The target was a nuclear transport factor 2 family protein from Nocardia terpenica.

Target sequence: MNTPLESPFTATLDIKDLLEDYFDVLYFHDLTLFDHVFHPAAVVYTVQDGVVAMRSADEYRQVLQSRRSPSSVRADRDDVILSIELLSPESATARTRVCLFGVFVEEYLTVLLTGGRWTVMTKLYHPCRGVYDPKFAATG

Starting nanobody binder, numbered sequentially along the chain: QVQLVESGGGLVQVGGSLRLSCVVSGSSFSFYFVGWYRQAPGKRREMVADIAPNGYTDYAGSVKGRFTISRDNAKKTSYLQMNNVKPEDTGVYYCRLDWMISYWGQGTQVTVSS

Here is the predicted structure of the unmutated complex.
Amino acid sequence: MNTPLESPFTATLDIKDLLEDYFDVLYFHDLTLFDHVFHPAAVVYTVQDGVVAMRSADEYRQVLQSRRSPSSVRADRDDVILSIELLSPESATARTRVCLFGVFVEEYLTVLLTGGRWTVMTKLYHPCRGVYDPKFAATG
Amino acid sequence: QVQLVESGGGLVQVGGSLRLSCVVSGSSFSFYFVGWYRQAPGKRREMVADIAPNGYTDYAGSVKGRFTISRDNAKKTSYLQMNNVKPEDTGVYYCRLDWMISYWGQGTQVTVSS
């Protein structure tokens, strides 16, 4: 049995790798990669029109499966890791920003190390103002 | 409360045109996929067209080239332009907003007569 101690430097690199895969899940709707990125008990939530909207990992997977991906329409991609903050050797938060169909979305993720692998456990997100999309811009 | 109100349905002759509208209130609208669905008696509700937040569109094969979906984010309204209608286009047409939660309108009847 091998139980290596994870340093803060190694954890940060491993979390960055997880987040790159996470961005690919969002862009490609790659469901096999989804199963490696999201913990089975993960939850995704936001406030939508004054109401808490929440999805389990399985429900969110179904949303991605049923919806066309940004890659299928060659939408612009703009993925940013804003911060990673370790809480412990096995837990962290990350702030990210993505662009999906011309909408910038800011996200707070919690990530956990279990069974030697980092996974996303919660995703809180919010669409941001300031997204430019020529199709929606006012033109004379 | 989010509310979707479809309008513009009615009786139309084969080969004719009709324009449906879906006016949305109580929602930000601009972040949503907007879809149009239809249901004939005794059949399942089926997707007709949808339009992404950035304006990318998709159509069922049976209506491609004849129907056009559009959105006006400032008016929180989606339109379905139906041209060269056929008897199989008869049904109740529903507007859908889809993000994390889906909202549905009450529907508007389209009847295509020969």
């Amino acid at each position: 049995m091998n139980t290596p101690l994870e340093s803060p430097f190694t954890a940060t690199l491993d979390i960055k790798d997880l987040l790159e895969d996470y961005f690919d899940v969002l862009y490609f709707h790659d469901l096999t990669l989804f199963d490696h990125v999201f913990h089975p008990a993960a939850v995704v939530y936001t406030v939508q029109d004054g109401v808490v909207a929440m999805r389990s990992a399985d429900e969110y997977r179904q949303v991605l499966q049923s919806r066309r991906s940004p890659s299928s329409v060659r939408a612009d991609r703009d993925d940013v890791i804003l911060s990673i903050e370790l809480l412990s050797p096995e837990s962290a938060t990350a702030r990210t920003r993505v662009c999906l169909f011309g909408v910038f979305v800011e996200e707070y993720l919690t990530v956990l190390l279990t069974g030697g692998r980092w996974t996303v456990m919660t995703k809180l997100y919010h669409p941001c103002r300031g997204v430019y999309d020529p199709k929606f811009a006012a033109t004379g | 409360q989010v509310q979707l109100v479809e309008s513009g349905g009615g009786l139309v002759q084969v080969g004719g045109s009709l324009r449906l509208s879906c006016v949305v209130s109580g929602s930000s609208f601009s972040f949503y996929f907007v879809g149009w669905y239809r249901q004939a008696p005794g059949k399942r509700r089926e997707m007709v067209a949808d339009i992404a937040p950035n304006g990318y569109t998709d159509y069922a094969g049976s209506v491609k080239g004849r129907f056009t979906i559009s959105r006006d984010n400032a008016k929180k309204t989606s339109y379905l332009q139906m041209n060269n209608v056929k008897p199989e286009d008869t049904g109740v047409y529903y507007c859908r907003l889809d993000w994390m939660i889906s909202y549905w309108g009450q529907g508007t009847q389209v009847t295509v007569s020969s």

All structures and shifts in binding described here were predicted by computation, and none was observed experimentally.

## Step 1: Positions 33, 53 and 103

Following F33L/P53I/Y103W, predicted affinity decreased relative to the starting design, which remained the incumbent. The binder's Phe33 had rested against target Arg67 and Phe101, whereas leucine found no lasting contact. Pro53 had packed against target Phe101 and Val103, which isoleucine only grazed. Trp103 reached target Val51 but gave up the tyrosine's hydrogen bond to target Asp49. Any of these losses could have contributed.

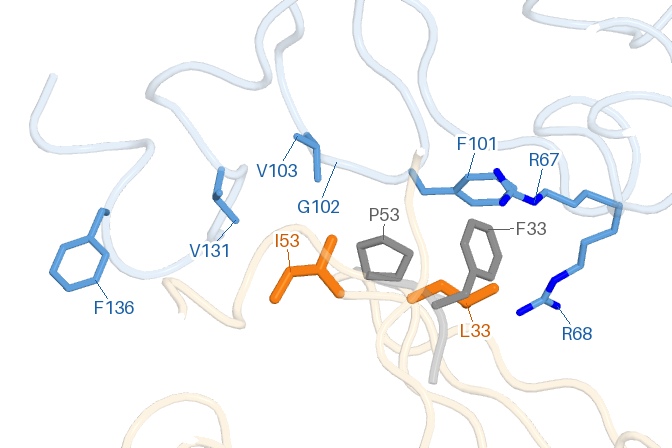
P53I and F33L near target Arg67, Phe101 and Val103, with old side chains in gray, new ones in orange and target residues in blue. Dashes in these pictures mark polar contacts in a single prediction; the text follows the consensus of the predictions, so the two can differ.

## Step 2: Position 100

In the model, binding moved upward after M100F, and this variant became the incumbent. Met100, in the binder's CDR3, had lain against target Ala53, Arg55 and Tyr125. Phenylalanine kept those contacts and the backbone hydrogen bonds to target Gln48 and Arg55, while extending to Val44, Tyr45, Thr46 and Met54. A broad, rigid, nonpolar ring probably filled this site on the target's strands better than a slender methionine. Elsewhere, the binder's Tyr103 gained a hydrogen bond to target Gln48, and its Phe33 lost contact with target Arg67.

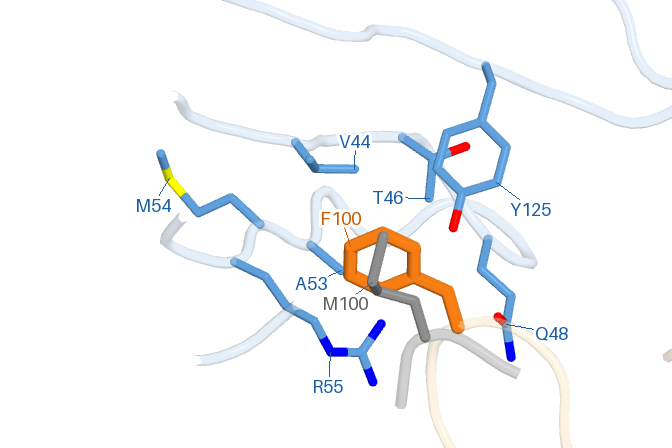
M100F among target Val44, Thr46, Ala53, Met54, Arg55 and Tyr125.

## Step 3: Position 100

F100H on the binder brought predicted binding far below that of the incumbent, and Phe100 was retained. Histidine preserved the backbone hydrogen bonds and added side-chain bonds to target Arg55 and Tyr125, but no longer reached Val44 or Tyr45. The new bonds apparently could not compensate for reduced packing and the cost of removing a polar ring from water.

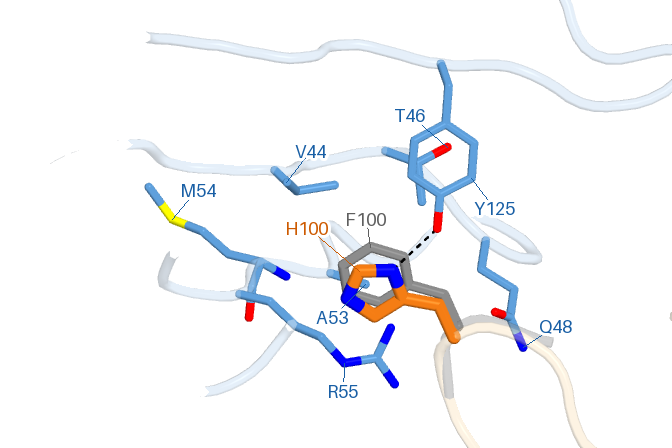
F100H among target Val44, Thr46, Arg55 and Tyr125.

## Step 4: Positions 28, 32 and 100

For S28K/Y32D/F100N, the computed verdict was worsened binding, and the changes were discarded. Lys28, like the serine before it, only brushed target Asp49. Asp32 lost the tyrosine's hydrogen bonds to target Gln48 and Asp49 and put a negative charge near that acidic residue. Asn100 formed hydrogen bonds to target Gln48 and Tyr125 but packed against Tyr125 alone. The binder's Ile101 and Tyr103 also lost their bonds to Gln48. The result agreed with a preference for nonpolar bulk at position 100, although that change was not isolated.

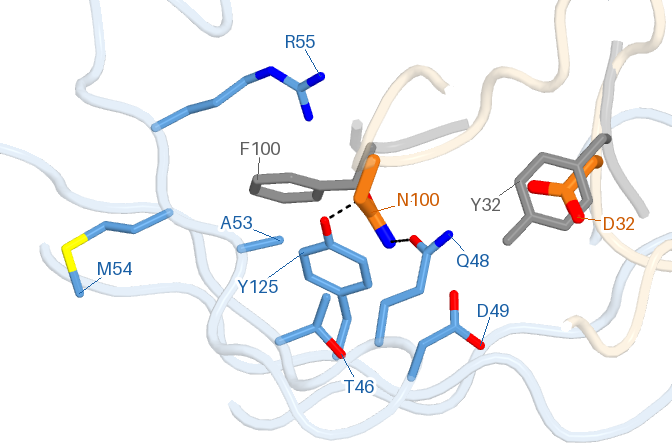
F100N and Y32D near target Gln48, Asp49, Arg55 and Tyr125.

## Step 5: Position 56

Under Y56D, modelled affinity went up, and the change was carried forward. Tyr56, in the binder's CDR2, had packed against target Val73, Ala75 and Ala138. Aspartate kept the Val73 contact and a backbone hydrogen bond to target Arg68, and added a salt bridge to that arginine. Charge pairing was one possible explanation, but a short polar side chain may simply have suited this position better than a bulky ring.

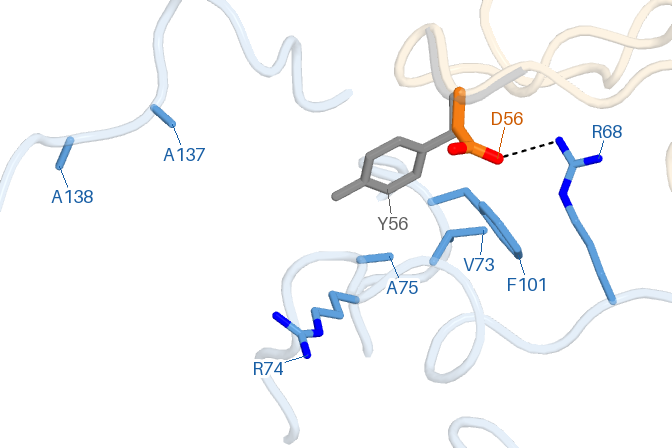
Y56D beside target Arg68, Val73, Ala75 and Ala138.

## Step 6: Position 56

For the D56N variant, binding was predicted to persist essentially unchanged, so Asp56 stayed. Asparagine, similar in size but neutral, replaced the salt bridge with a hydrogen bond to target Arg68 and still touched Val73. The binder's Ser27 also gained a hydrogen bond to target Asp49. A negative charge at position 56 therefore seemed dispensable.

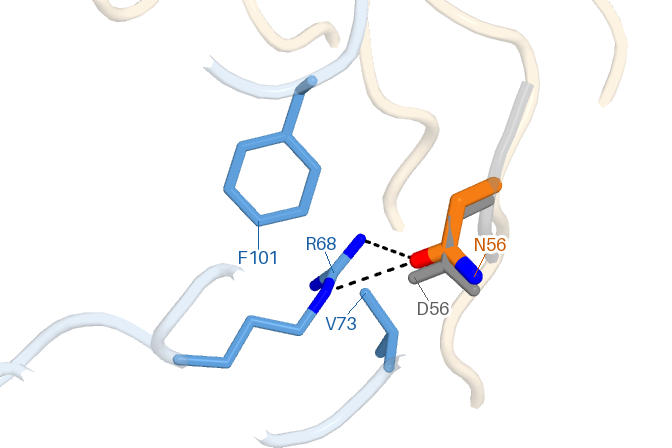
D56N beside target Arg68, Val73 and Phe101.

## Step 7: Positions 50, 54 and 101

Following D50N/N54H/I101W, predicted affinity decreased sharply, and the incumbent stood. The variant could not be placed reliably on the target, so its contacts could not explain the result. In the incumbent, Asp50 had formed a salt bridge with target Arg68, Asn54 had bonded backbone to backbone with target Phe101, and Ile101 had fitted against target Gln48, Val51 and Ala53. Lost charge pairing and crowding by tryptophan were both plausible causes.

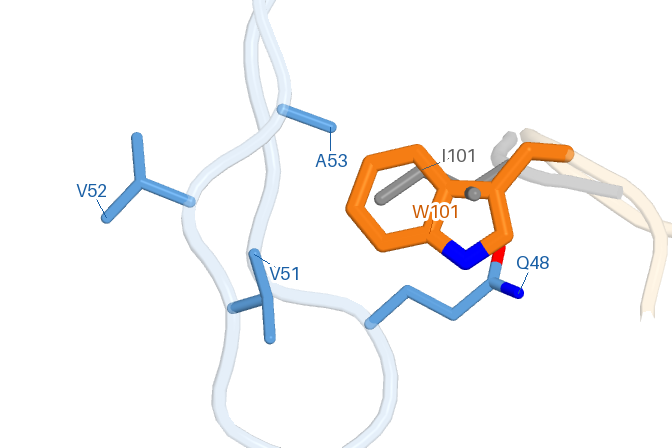
I101W near target Gln48, Val51 and Ala53.

## Step 8: Position 57

After T57E, modelled binding moved neither up nor down appreciably, and the change was not adopted. The binder's threonine had only skimmed target Arg68, and glutamate did the same. No salt bridge formed, which suggested that an acid gains little from mere proximity to an arginine.

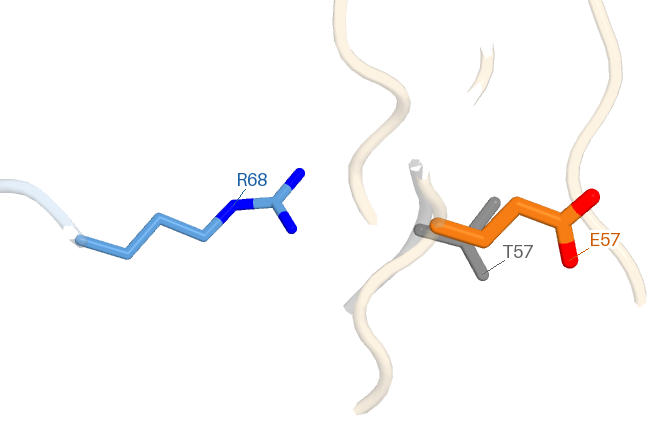
T57E near target Arg68.

## Step 9: Position 100

F100H, now made on the binder carrying Asp56, put predicted binding below that of the incumbent and was again rejected. Histidine formed a hydrogen bond to target Tyr125 but lost the contacts with Val44 and Tyr45, and the binder's neighbouring Trp99 no longer packed against target Thr46. The penalty was less severe than in step 3, but its recurrence supported the inference that this site favors a nonpolar ring.

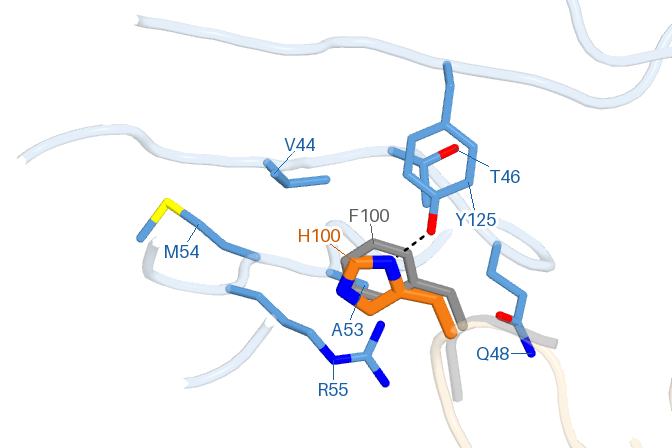
F100H with target Val44, Thr46, Met54 and Tyr125.

## Step 10: Positions 56, 58 and 101

The computed verdict on D56N/D58W/I101L was improved binding, and all three changes passed into the new incumbent. Asp58 had scarcely reached target Arg68, whereas tryptophan packed against Arg68, Val73 and Phe101; its wide ring suits both nonpolar side chains and the flat face of an arginine. Asn56 kept only the Val73 contact. Leu101 retained the backbone hydrogen bond to target Gln48 and packing against Gln48 and Ala53, but left Val51. Elsewhere in the binder, Ser27 bonded to target Asp49 and Asp50 packed against target Arg68. Since D56N alone had been neutral, the gain probably involved Trp58, Leu101 or both, but their contributions could not be separated.

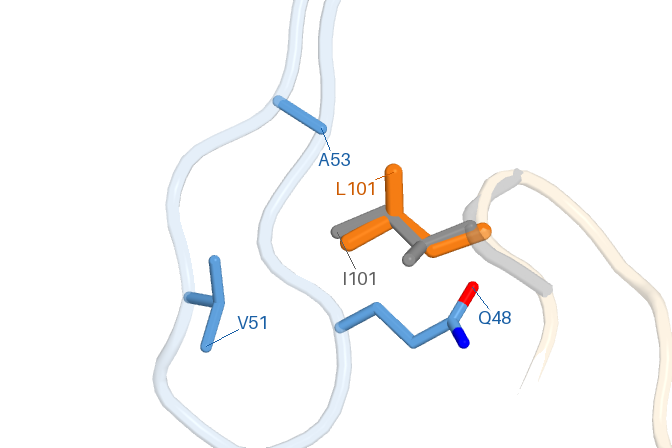
I101L beside target Gln48, Val51 and Ala53.

## Step 11: Position 33

Under F33A, predicted affinity went down steeply, and Phe33 was kept. This CDR1 ring had packed against target Phe101, whereas alanine made no stable contact. The binder's Trp58 also lost target Val73 and Phe101, and its Ser27 lost the bond to target Asp49, although its Pro53 gained contact with Phe101. Phe33 thus appeared both to engage the target directly and to support Trp58 within an aromatic cluster.

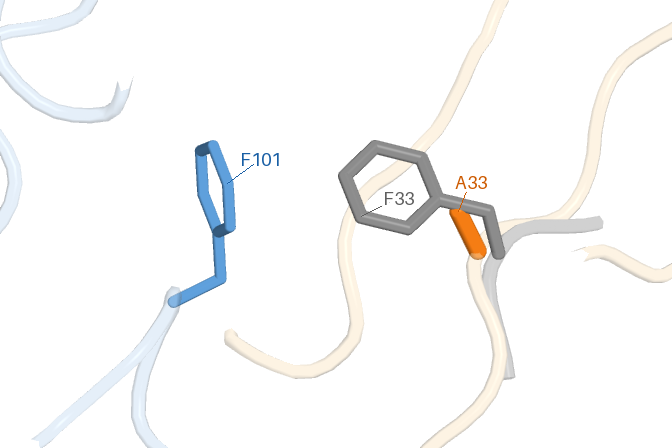
F33A opposite target Phe101.

## Step 12: Position 32

For the Y32M variant, binding was expected to remain about the same, and the incumbent was unchanged. Methionine still packed against target Gln48 but could not reproduce the tyrosine's hydrogen bond to Asp49. That bond evidently mattered little, at least while a sizeable neutral side chain covered Gln48.

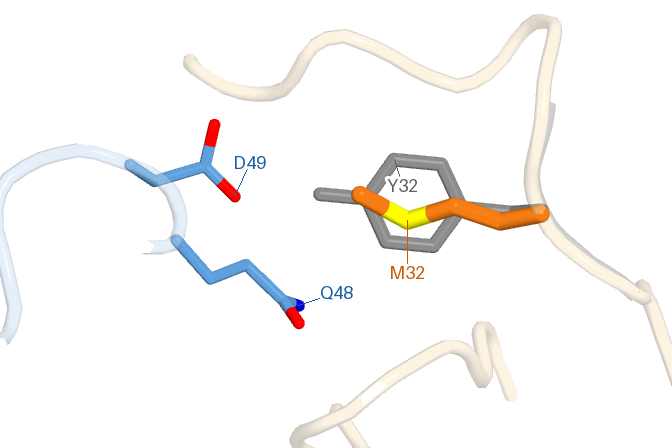
Y32M beside target Gln48 and Asp49.

## Step 13: Positions 30, 33 and 101

Following S30R/F33N/L101N, modelled affinity decreased greatly, and none of the changes was kept. Ser30 had made no steady contact, and arginine only brushed target Val103, Arg129 and Tyr132. Asn33 lost the firm packing against target Phe101, while Asn101 exchanged packing on target Gln48 and Ala53 for a hydrogen bond to Arg55. The binder's Phe31 and Asn56 also drew away from target Val103 and Val73, respectively. Given step 11, removing the Phe33 ring might have sufficed, but the other changes could have contributed.

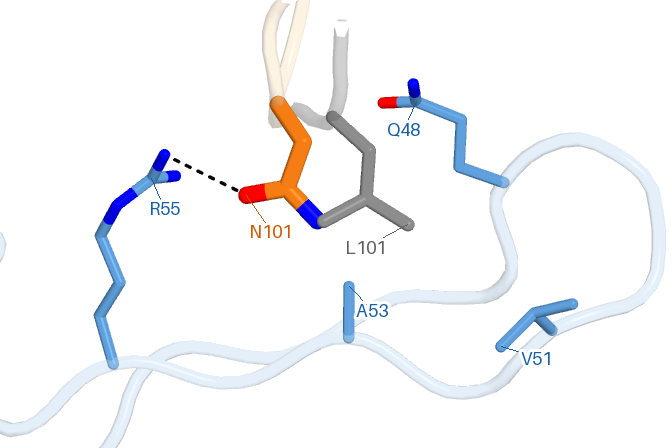
L101N near target Gln48, Ala53 and Arg55.

## Step 14: Position 31

After F31Y, the model showed no real movement in binding, and Phe31 remained. Both rings lay against target Val103 and Pro127. The added hydroxyl formed no hydrogen bond with the target, so the shared aromatic ring presumably did the work in each case.

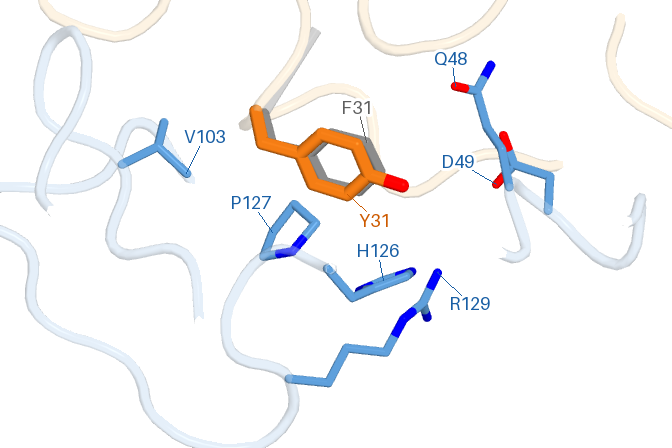
F31Y beside target Val103 and Pro127.

## Step 15: Position 103

Y103N on the binder left predicted binding far below that of the incumbent, and it was rejected. Tyr103, at the end of CDR3, had packed against target Gln48 and formed hydrogen bonds to Gln48 and Asp49. No trustworthy complex emerged for the variant, so its contacts were unknown. Asparagine may have been too short to reach those partners or to support the binder's loop. Tryptophan had also lost the Asp49 bond in step 1, albeit alongside other changes.

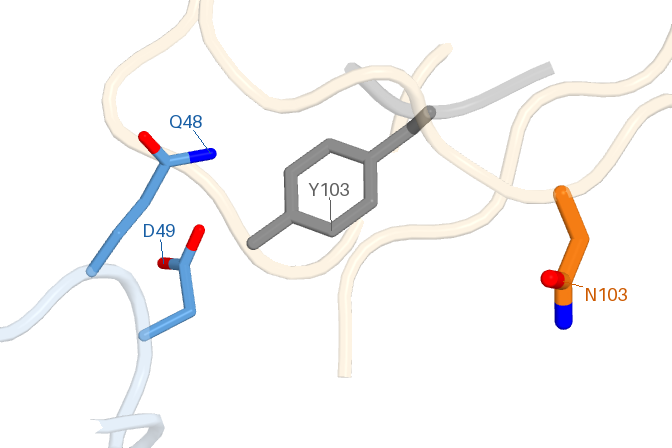
Y103N near target Gln48 and Asp49, with the variant superimposed on the earlier design's pose.

## Step 16: Position 28

For S28M, the computed verdict was steady binding, and the serine was retained. Ser28 had made only glancing contact with target Asp49, whereas methionine packed against target Arg129. The new contact brought no evident benefit, perhaps because it was peripheral and restrained a flexible side chain.

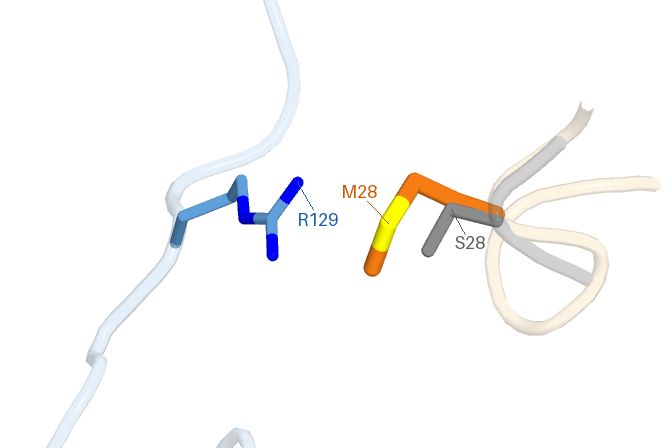
S28M beside target Arg129.

## Step 17: Position 56

Under N56S, predicted affinity held roughly steady, and the incumbent kept Asn56. Serine touched target Val73 just as asparagine had. Together with steps 5 and 6, this suggested that the position suited small polar residues generally, and that the earlier gain owed more to replacing tyrosine than to forming a salt bridge.

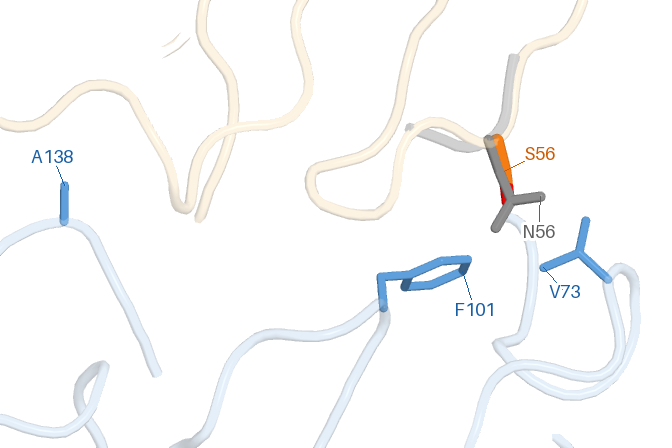
N56S near target Val73, Phe101 and Ala138.

## Step 18: Position 50

For the D50V variant, binding was predicted to deteriorate, and Asp50 was kept. The aspartate had packed against target Arg68 and formed a salt bridge with it, whereas valine made no persistent contact. The binder's Trp99 also lost its packing against target Thr46 and His126. Unlike the acid at position 56, this one seemed to matter, in keeping with the poor result of the combination containing D50N.

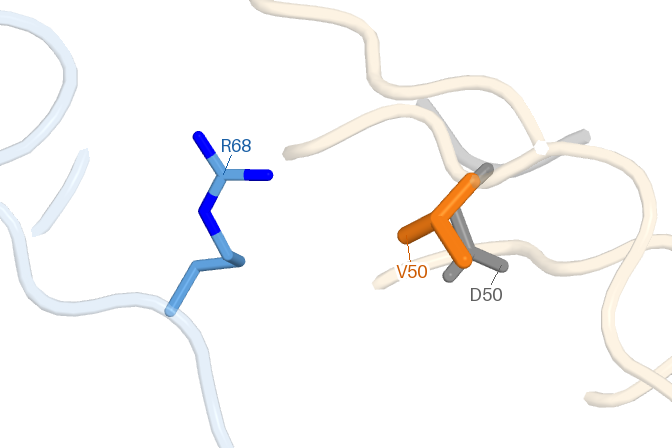
D50V opposite target Arg68.

## The final design and the target's preferences

The best design came from step 10 and differed from the start by Y56N/D58W/M100F/I101L. It was predicted to bind far better, with a confidently modelled interface.

Final sequence: QVQLVESGGGLVQVGGSLRLSCVVSGSSFSFYFVGWYRQAPGKRREMVADIAPNGNTWYAGSVKGRFTISRDNAKKTSYLQMNNVKPEDTGVYYCRLDWFLSYWGQGTQVTVSS

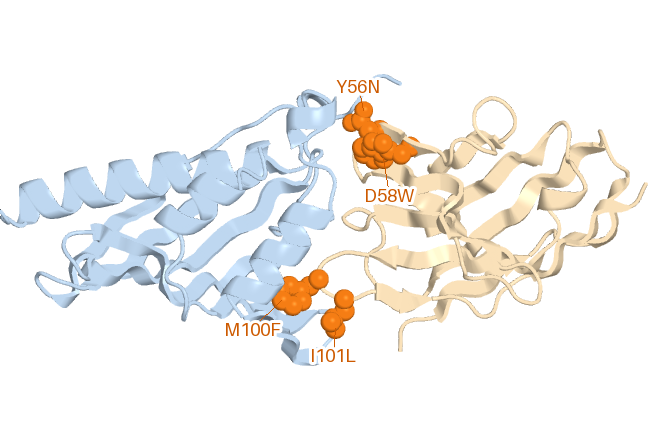
The whole final complex, with the target in pale blue, the binder in pale orange and side chains differing from the start as orange spheres.

The predictions favored a binder that engaged two regions of the target. On the strands and the adjoining Asp49 loop, they favored phenylalanine at binder position 100, covering target Val44 to Thr46, Ala53 to Arg55 and Tyr125, and tyrosine at binder position 103, bonding to target Gln48 and Asp49. Leucine or isoleucine served at binder position 101, though neither was assessed in isolation. The binder's Trp99 and Asp98 contributed packing and a salt bridge to target Arg67, respectively, but were never varied.

Around target Arg68, Val73 and Phe101, the predictions favored phenylalanine at binder position 33, aspartate at 50, a small polar residue at 56 and, less certainly, tryptophan at 58. Binder position 31 accepted phenylalanine or tyrosine, position 32 accepted tyrosine or methionine, and the changes made singly at 28 and 57 had little effect.

The changes to avoid were polar residues at binder position 100, shrinking Phe33 or Tyr103, and removing the acid at position 50. In these models, extra hydrogen bonds did not make up for lost nonpolar packing.